The target was a response regulator receiver protein from Actinomycetes.

Target sequence: MIDPDLVLVVEDSDEDVEAISRAIGRSHPQVRLEFLRSGAEVRSRLTAPGATLPGLMLLDLNMPGEGGLDVIKQVRAEPGLPALILVVFTSSEAQAEADACYAAGADSYIYKPVNFALFRTVLQQTLDYWRSRL

Starting binder sequence: SEEQEAIDQAILAEFERQLREVRAEADGELAEIVDKLISLVRAGREGEFAEYAEEIASKLMEEWGPLGQYLFNVIIRVLDLYQHMAAQ

A model of the two together, with the target as the first chain:
């Protein structure tokens, strides 16, 4: 049911999708990335009959439409869904938003750096840490 | 530019304030970590800050829960600013 090598990324920015794909492809070539471009797709993806569940979700809060906080609440409230590792990876610096994400059930809230080398390092460290908990 | 440098220093001052908020809640090893981070920021020792941050990153993610994760994010933002400043 859960595939420890599957990472589901909810991100609508083409630039960040490419950056995440390149960073993780280099550091963790065994990891398969699946991208969803809006929060609205998450429930149907995770609850589809026979769906393979990700070992880890990366969620950006800065997306049009359904807010990332609502996605966290939806995932945690979904009957029959195991407690998936849910990491918020976002450019938002607001501590109140981070607090709200933790209260809603996020496992981690990570600031997305602007500098690409740092972006890559932070992402690699995040994956190393959370994948070791699978 | 002089205006951009003033903005960068104001942002660094805000990050130092955030480190001091963490310090107020910290004891033991975490307090020592934060004291060192504050010292390095005040001294403008960007390379040493980056090296130390790398050394402690996994402990921050593991040992002190939300406070450690908050500190980790402050550190990332300081490093991001240092990279911006170096590109000037």
């Amino acid at each position: 049911m859960i595939d420890p090598d599957l990472v589901l990324v909810v991100e609508d920015s083409d630039e960040d999708v490419e950056a995440i794909s390149r960073a993780i492809g280099r550091s963790h070539p065994q990891v398969r990335l699946e991208f969803l471009r809006s929060g609205a797709e998450v429930r149907s993806r995770l609850t589809a009959p026979g769906a393979t569940l990700p070992g880890l979700m990366l969620l950006d809060l800065n997306m049009p439409g359904e807010g990332g906080l609502d996605v966290i609440k939806q995932v945690r409230a979904e009957p029959g869904l195991p407690a998936l590792i849910l990491v918020v990876f976002t450019s938002s610096e607001a501590q109140a938003e981070a607090d709200a994400c933790y209260a809603a059930g996020a496992d981690s809230y990570i600031y997305k750096p602007v500098n690409f080398a740092l972006f890559r390092t932070v992402l690699q460290q995040t994956l190393d840490y959370w994948r070791s908990r699978l | 530019s002089e205006e951009q440098e003033a903005i960068d220093q104001a942002i660094l001052a805000e990050f130092e304030r955030q480190l001091r908020e963490v310090r107020a809640e910290a004891d033991g090893e975490l307090a020592e970590i934060v004291d060192k981070l504050i010292s390095l920021v005040r001294a403008g020792r960007e390379g040493e800050f980056a090296e130390y941050a790398e050394e402690i990153a996994s402990k921050l993610m593991e040992e002190w829960g939300p406070l450690g994760q908050y500190l980790f994010n402050v550190i990332i933002r300081v490093l991001d600013l240092y990279q911006h400043m170096a590109a000037q």

All structures and binding effects described here were predicted by computation, and none was measured in a laboratory.

## Mutant 1: N73V

With N73V, the binder was expected to bind less tightly than the starting design, which served as the baseline. Asn73, on binder helix 4, had hydrogen-bonded to the backbone of target Tyr109 and Tyr111. Valine's side chain cannot make such bonds, a plausible reason for the loss, although the mutant could not be placed reliably.

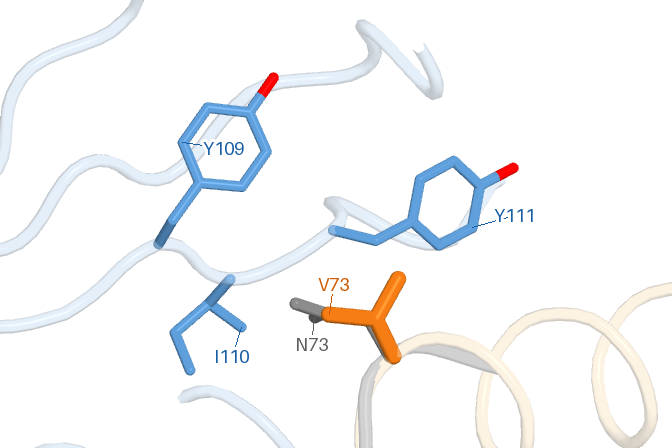
N73V overlaid on the baseline pose, with the old side chain gray, the new one orange, and target Tyr109, Ile110 and Tyr111 blue. Throughout, dashed lines are the polar contacts of just the one model drawn; the discussion ignores those that don't recur across predictions.

## Mutant 2: I76L

For I76L, predicted binding deteriorated relative to the baseline. Ile76, on binder helix 4, had nestled against target Tyr111, Pro113 and Val122. No dependable pose emerged, but leucine is similarly hydrophobic and differently branched, suggesting that shape mattered here.

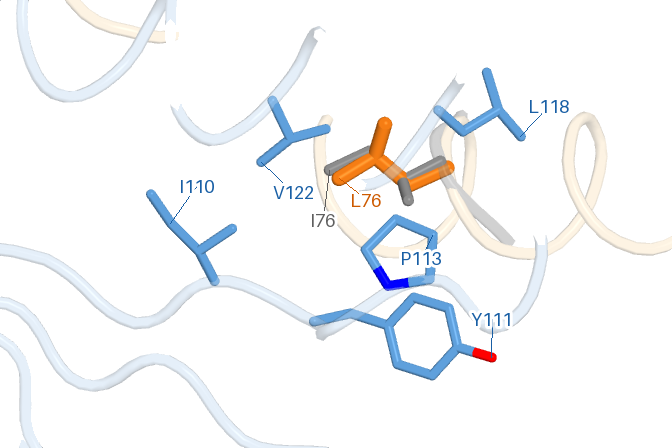
I76L beside target Tyr111, Pro113 and Val122.

## Mutant 3: Q69H and F72Y

Together, Q69H and F72Y were likely detrimental to binding. On binder helix 4, Gln69 had hydrogen-bonded to target Tyr102, and Phe72 had rested against target Ile110. The mutant's placement was uncertain, and neither change could be blamed separately.

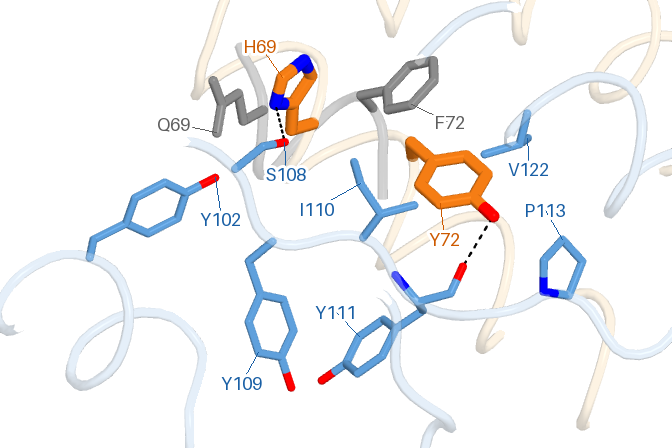
Q69H and F72Y near target Tyr102, Ser108 and Ile110.

## Mutant 4: N73K

N73K was a predicted setback. Its new contacts could not be established, but the long, charged lysine probably failed to reproduce asparagine's hydrogen bonds to the target strand.

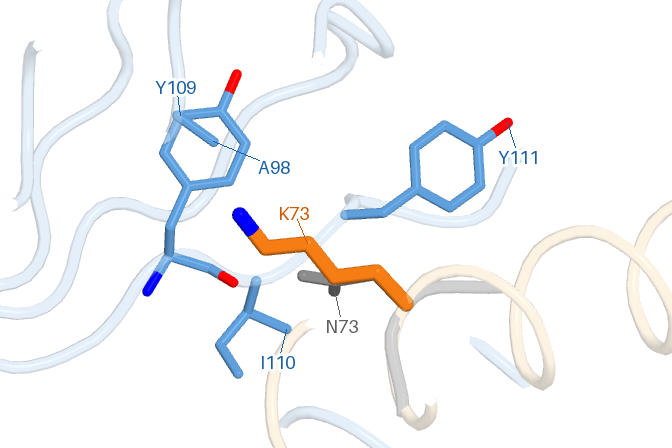
N73K overlaid on the baseline pose, beside target Tyr109, Ile110 and Tyr111.

## Mutant 5: E62W

With E62W, the binder was expected to bind about as tightly, and the baseline stayed. Glu62, on binder helix 3, had touched target Tyr129 and formed a salt bridge with target Arg133. That bridge may have been dispensable, though without a trustworthy pose any compensation by tryptophan remained unknown.

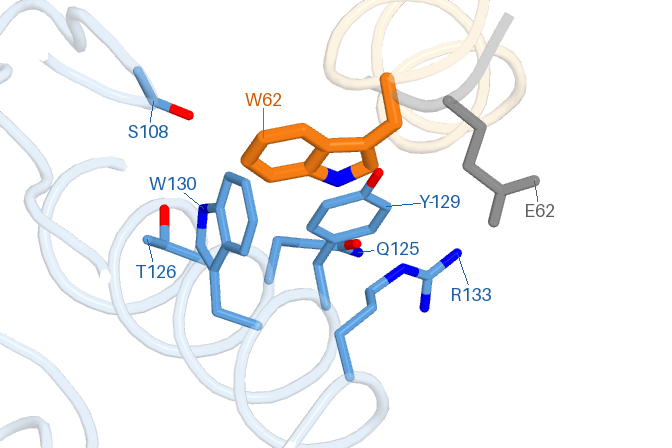
E62W near target Tyr129, Trp130 and Arg133.

## Mutant 6: N73Y and D80H

For N73Y with D80H, modelled binding weakened. Asp80, on binder helix 4, had hydrogen-bonded to target Tyr111 and the backbone of target loop residues Val114 and Asn115. The mutant thus put rings in place of two small backbone-binding side chains. Either could have hurt, and its pose was unresolved.

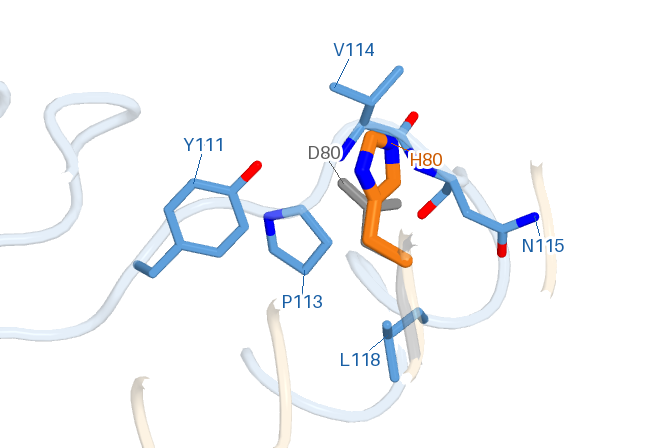
D80H overlaid on the baseline pose, beside target Tyr111, Val114 and Asn115.

## Mutant 7: Q69V

Q69V was likely highly beneficial for binding, and this mutant became the baseline. Binder Val69 gave up glutamine's hydrogen bond to target Tyr102 and only grazed that residue and the strand from Ser108 to Ile110. Meanwhile, binder Met61 gained contact with target Thr126, and binder Phe72 with target Val122. The smaller side chain may have let its neighbours settle more snugly.

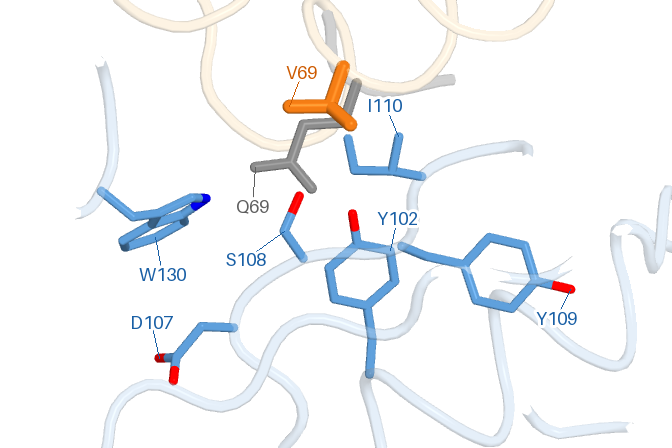
Q69V beside target Tyr102, Ser108, Tyr109 and Ile110.

## Mutant 8: F72H and I76V

F72H with I76V was a large predicted setback. Binder Phe72 had touched target Ile110 and Val122, while binder Ile76 had met target Tyr111, Pro113, Leu118 and Val122. No reliable pose was found, but a more polar ring and a shorter side chain probably covered this hydrophobic surface poorly.

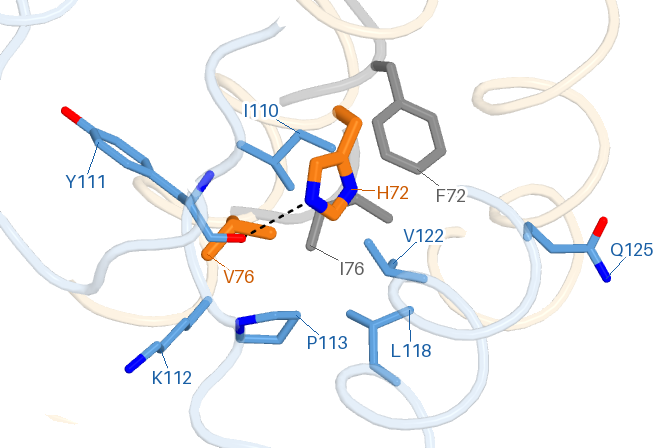
F72H and I76V near target Ile110, Pro113, Leu118 and Val122.

## Mutant 9: I38L and F72Y

With I38L and F72Y, the binder was expected to bind far less tightly. Ile38, on binder helix 2, had made no lasting target contact, and the mutant's placement was unclear. Both mutants carrying F72Y fared worse, hinting that a hydroxyl suited target Ile110 and Val122 poorly, but neither isolated that change.

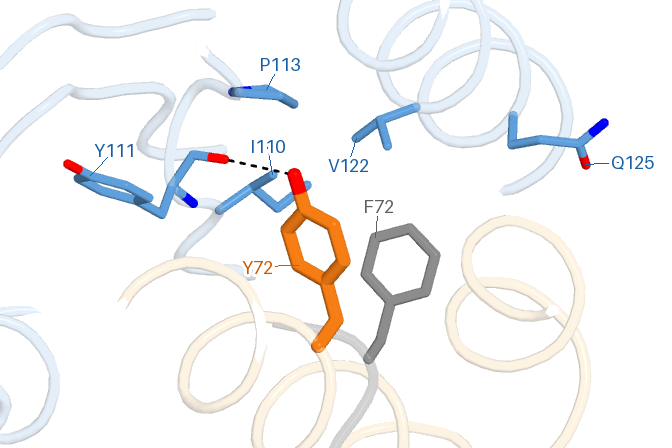
F72Y beside target Ile110, Val122 and Gln125.

## Mutant 10: A57L

For A57L, predicted binding improved greatly, and the change joined Q69V in the baseline. Position 57, on binder helix 3, only brushed target Gln125 before and after. Binder Phe72 lost contact with target Ile110, and binder Ile76 with target Leu118, so the contacts did not explain the gain.

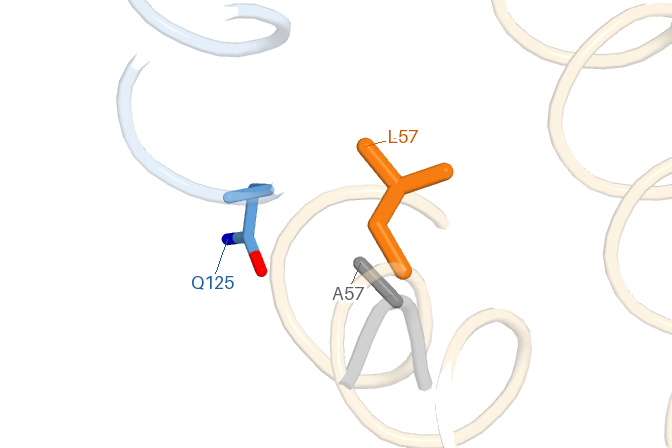
A57L beside target Gln125.

## Mutant 11: N73M

N73M was likely very detrimental to binding. Binder Met73 still lay against target Ile110 and Tyr111, but the hydrogen bonds to the strand's backbone were gone, and some outlying contacts shifted. Together with the valine and lysine results, this suggested that filling the space could not replace asparagine's amide, which both donates and accepts hydrogen bonds.

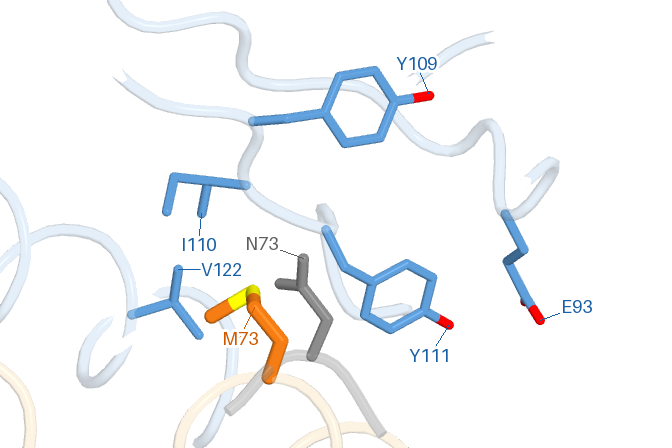
N73M beside target Tyr109, Ile110 and Tyr111.

## Mutant 12: E46D and M61G

E46D with M61G amounted to a major predicted setback. On binder helix 3, position 46 had no persistent target contact in either form, whereas Met61 had lain across target Gln125, Thr126 and Tyr129. Glycine offered only a backbone hydrogen bond to that tyrosine. Lost packing was the likelier cause, though the changes were not separated.

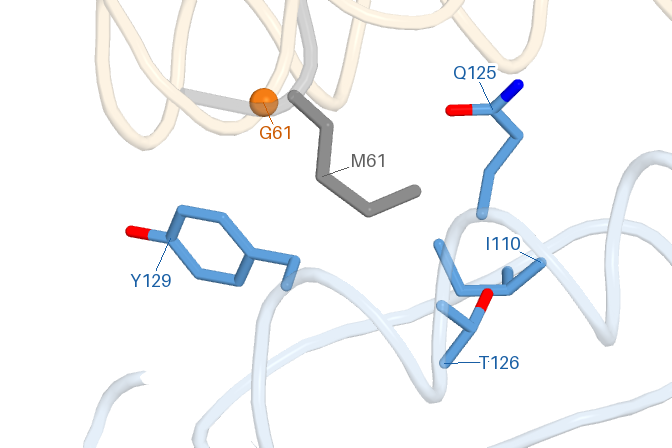
M61G near target Gln125, Thr126 and Tyr129.

## Mutant 13: L57I and I76L

With L57I and I76L, the binder was expected to bind much more weakly. The mutant had no dependable pose. I76L had already fared worse alone, so a poorer fit against target Tyr111, Pro113 and Val122 was plausible, but replacing binder Leu57, near target Gln125, may also have contributed.

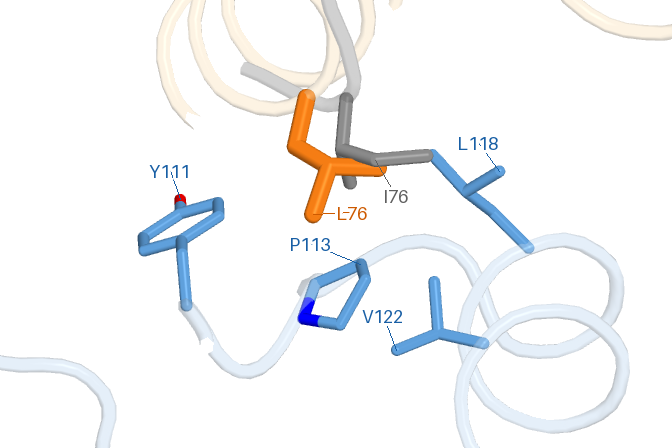
I76L among target Tyr111, Pro113, Leu118 and Val122.

## Mutant 14: I76F and R77Y

For I76F with R77Y, computed binding deteriorated sharply. The binder took a different pose, in which its Phe76 had no consistent partner. Its neighbour Arg77 had formed a salt bridge with target Glu93; tyrosine instead hydrogen-bonded to the backbone of target Tyr111 and touched target Pro113 and Val122. The two rings may not have fitted the original arrangement.

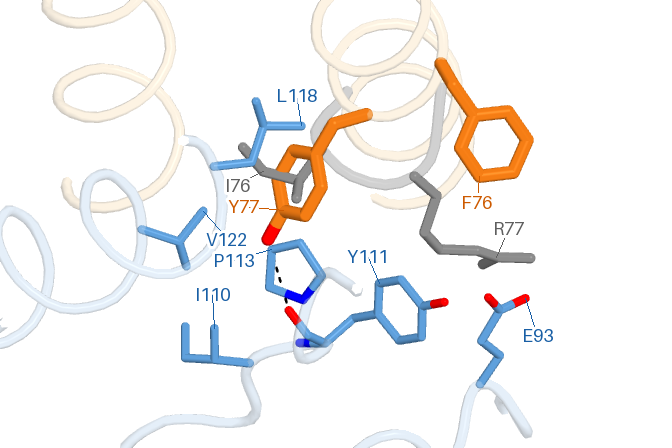
I76F and R77Y near target Glu93, Tyr111, Pro113 and Val122.

## Mutant 15: F15R and Y70N

F15R and Y70N together were likely beneficial for binding, and both entered the baseline. On binder helix 1, Phe15 had lacked a regular target partner, but Arg15 formed a salt bridge with target Glu93. On binder helix 4, Asn70 hydrogen-bonded to target Gln95, where tyrosine had only rested. Either polar contact could have helped. Binder Pro66 also gained contact with target Tyr102, while binder Asp80 lost its contacts with target Tyr111.

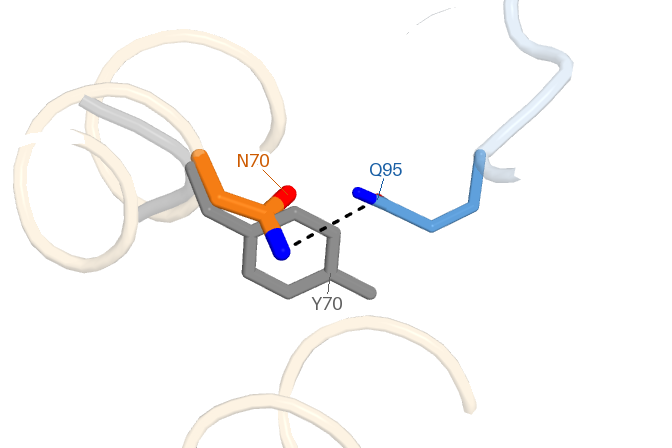
Y70N beside target Gln95.

## Mutant 16: I76T and L79R

I76T with L79R was predicted to be a severe setback. Binder Thr76 still touched target Tyr111 and Pro113 but no longer Val122, while arginine, further along helix 4, kept leucine's contact with target Leu118. Both changes brought polar groups to a hydrophobic surface, a probable cost. Other losses included the hydrogen bond from binder Asn70 to target Gln95.

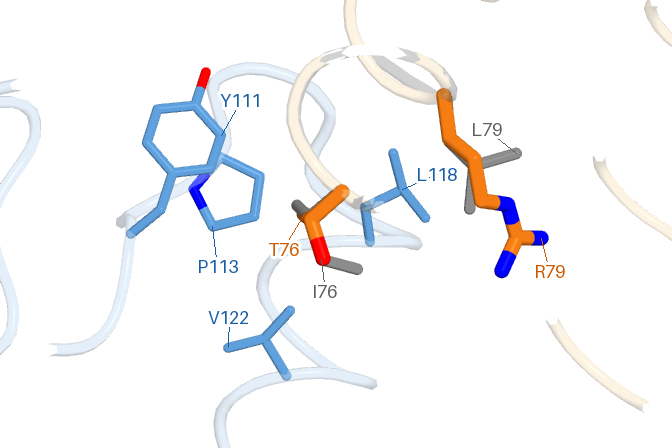
I76T and L79R near target Pro113, Leu118 and Val122.

## Mutant 17: S58Y and D80N

With S58Y and D80N, the binder was expected to bind far less tightly. Position 58, on binder helix 3, only skimmed target Gln125 in either form. Binder Asn80 hydrogen-bonded to the backbone of target Lys112 and Val114 rather than Val114 and Asn115, and lost touch with target Leu118. That loop may prefer a carboxylate, although the bulky tyrosine could also have been responsible.

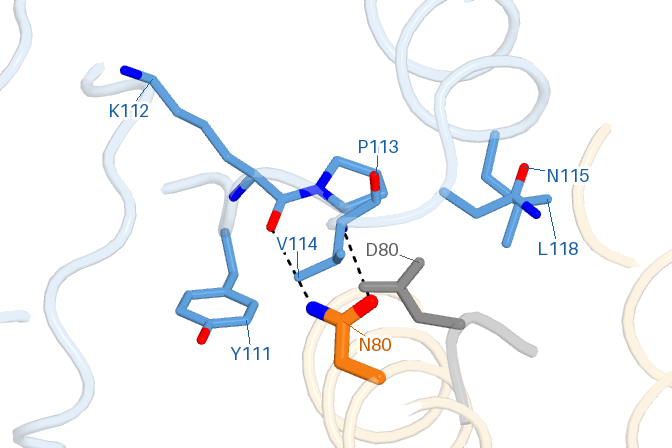
D80N beside target Lys112, Val114 and Asn115.

## Mutant 18: N70H and D80E

For N70H with D80E, predicted binding remained about the same, and the baseline was kept. Binder His70 preserved the hydrogen bond to target Gln95. Binder Glu80 retained the bonds to the backbone of target Val114 and Asn115 and added one to target Tyr111. Conserving these interactions probably explained why the pair was tolerated.

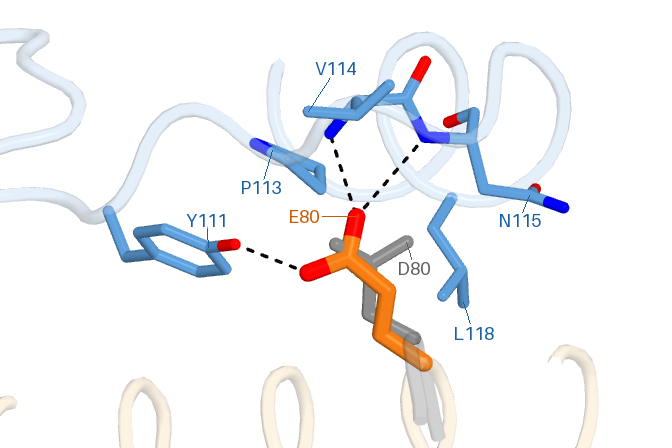
D80E beside target Tyr111, Val114 and Asn115.

## The final design and the target's preferences

The best design overall was mutant 15, carrying F15R, A57L, Q69V and Y70N. It had a confidently modelled interface and was predicted to bind far better than the starting design.

Final binder sequence: SEEQEAIDQAILAERERQLREVRAEADGELAEIVDKLISLVRAGREGEFAEYAEEILSKLMEEWGPLGVNLFNVIIRVLDLYQHMAAQ

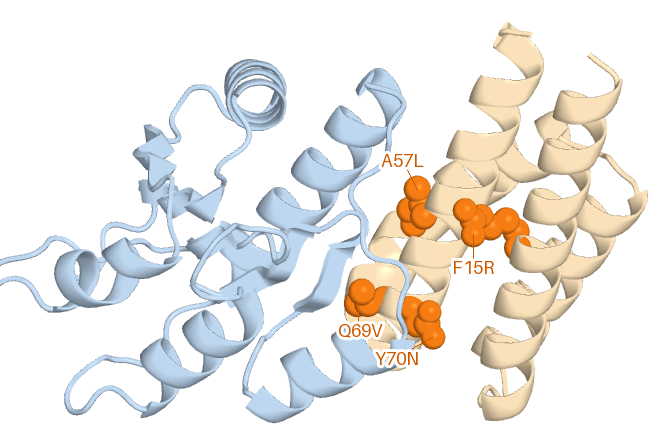
The whole final complex, with the target pale blue, the binder pale orange, and side chains that differ from the start as orange spheres.

The predictions favored a binder whose helix 4 combined hydrogen bonds to the target's backbone with closely fitted hydrophobic side chains. This meant asparagine at binder position 73 for the strand at target Tyr109 and Tyr111, and probably a carboxylate at binder position 80 for the loop at target Val114 and Asn115. Binder Phe72, Ile76 and Leu79 covered the patch around target Pro113, Leu118 and Val122, while binder Met61 reached from helix 3 to target Thr126 and Tyr129. Of these four, only Ile76 was tested alone.

Around that core, the predictions favored a small valine at binder position 69, leucine at 57, and the combination of Arg15 and Asn70 facing target Glu93 and Gln95. They argued most directly against replacing binder Asn73 or reshaping Ile76. On the less certain evidence of paired changes, they also argued against polar groups at binder positions 72, 76 and 79, glycine at 61, and loss of the negative charge at 80.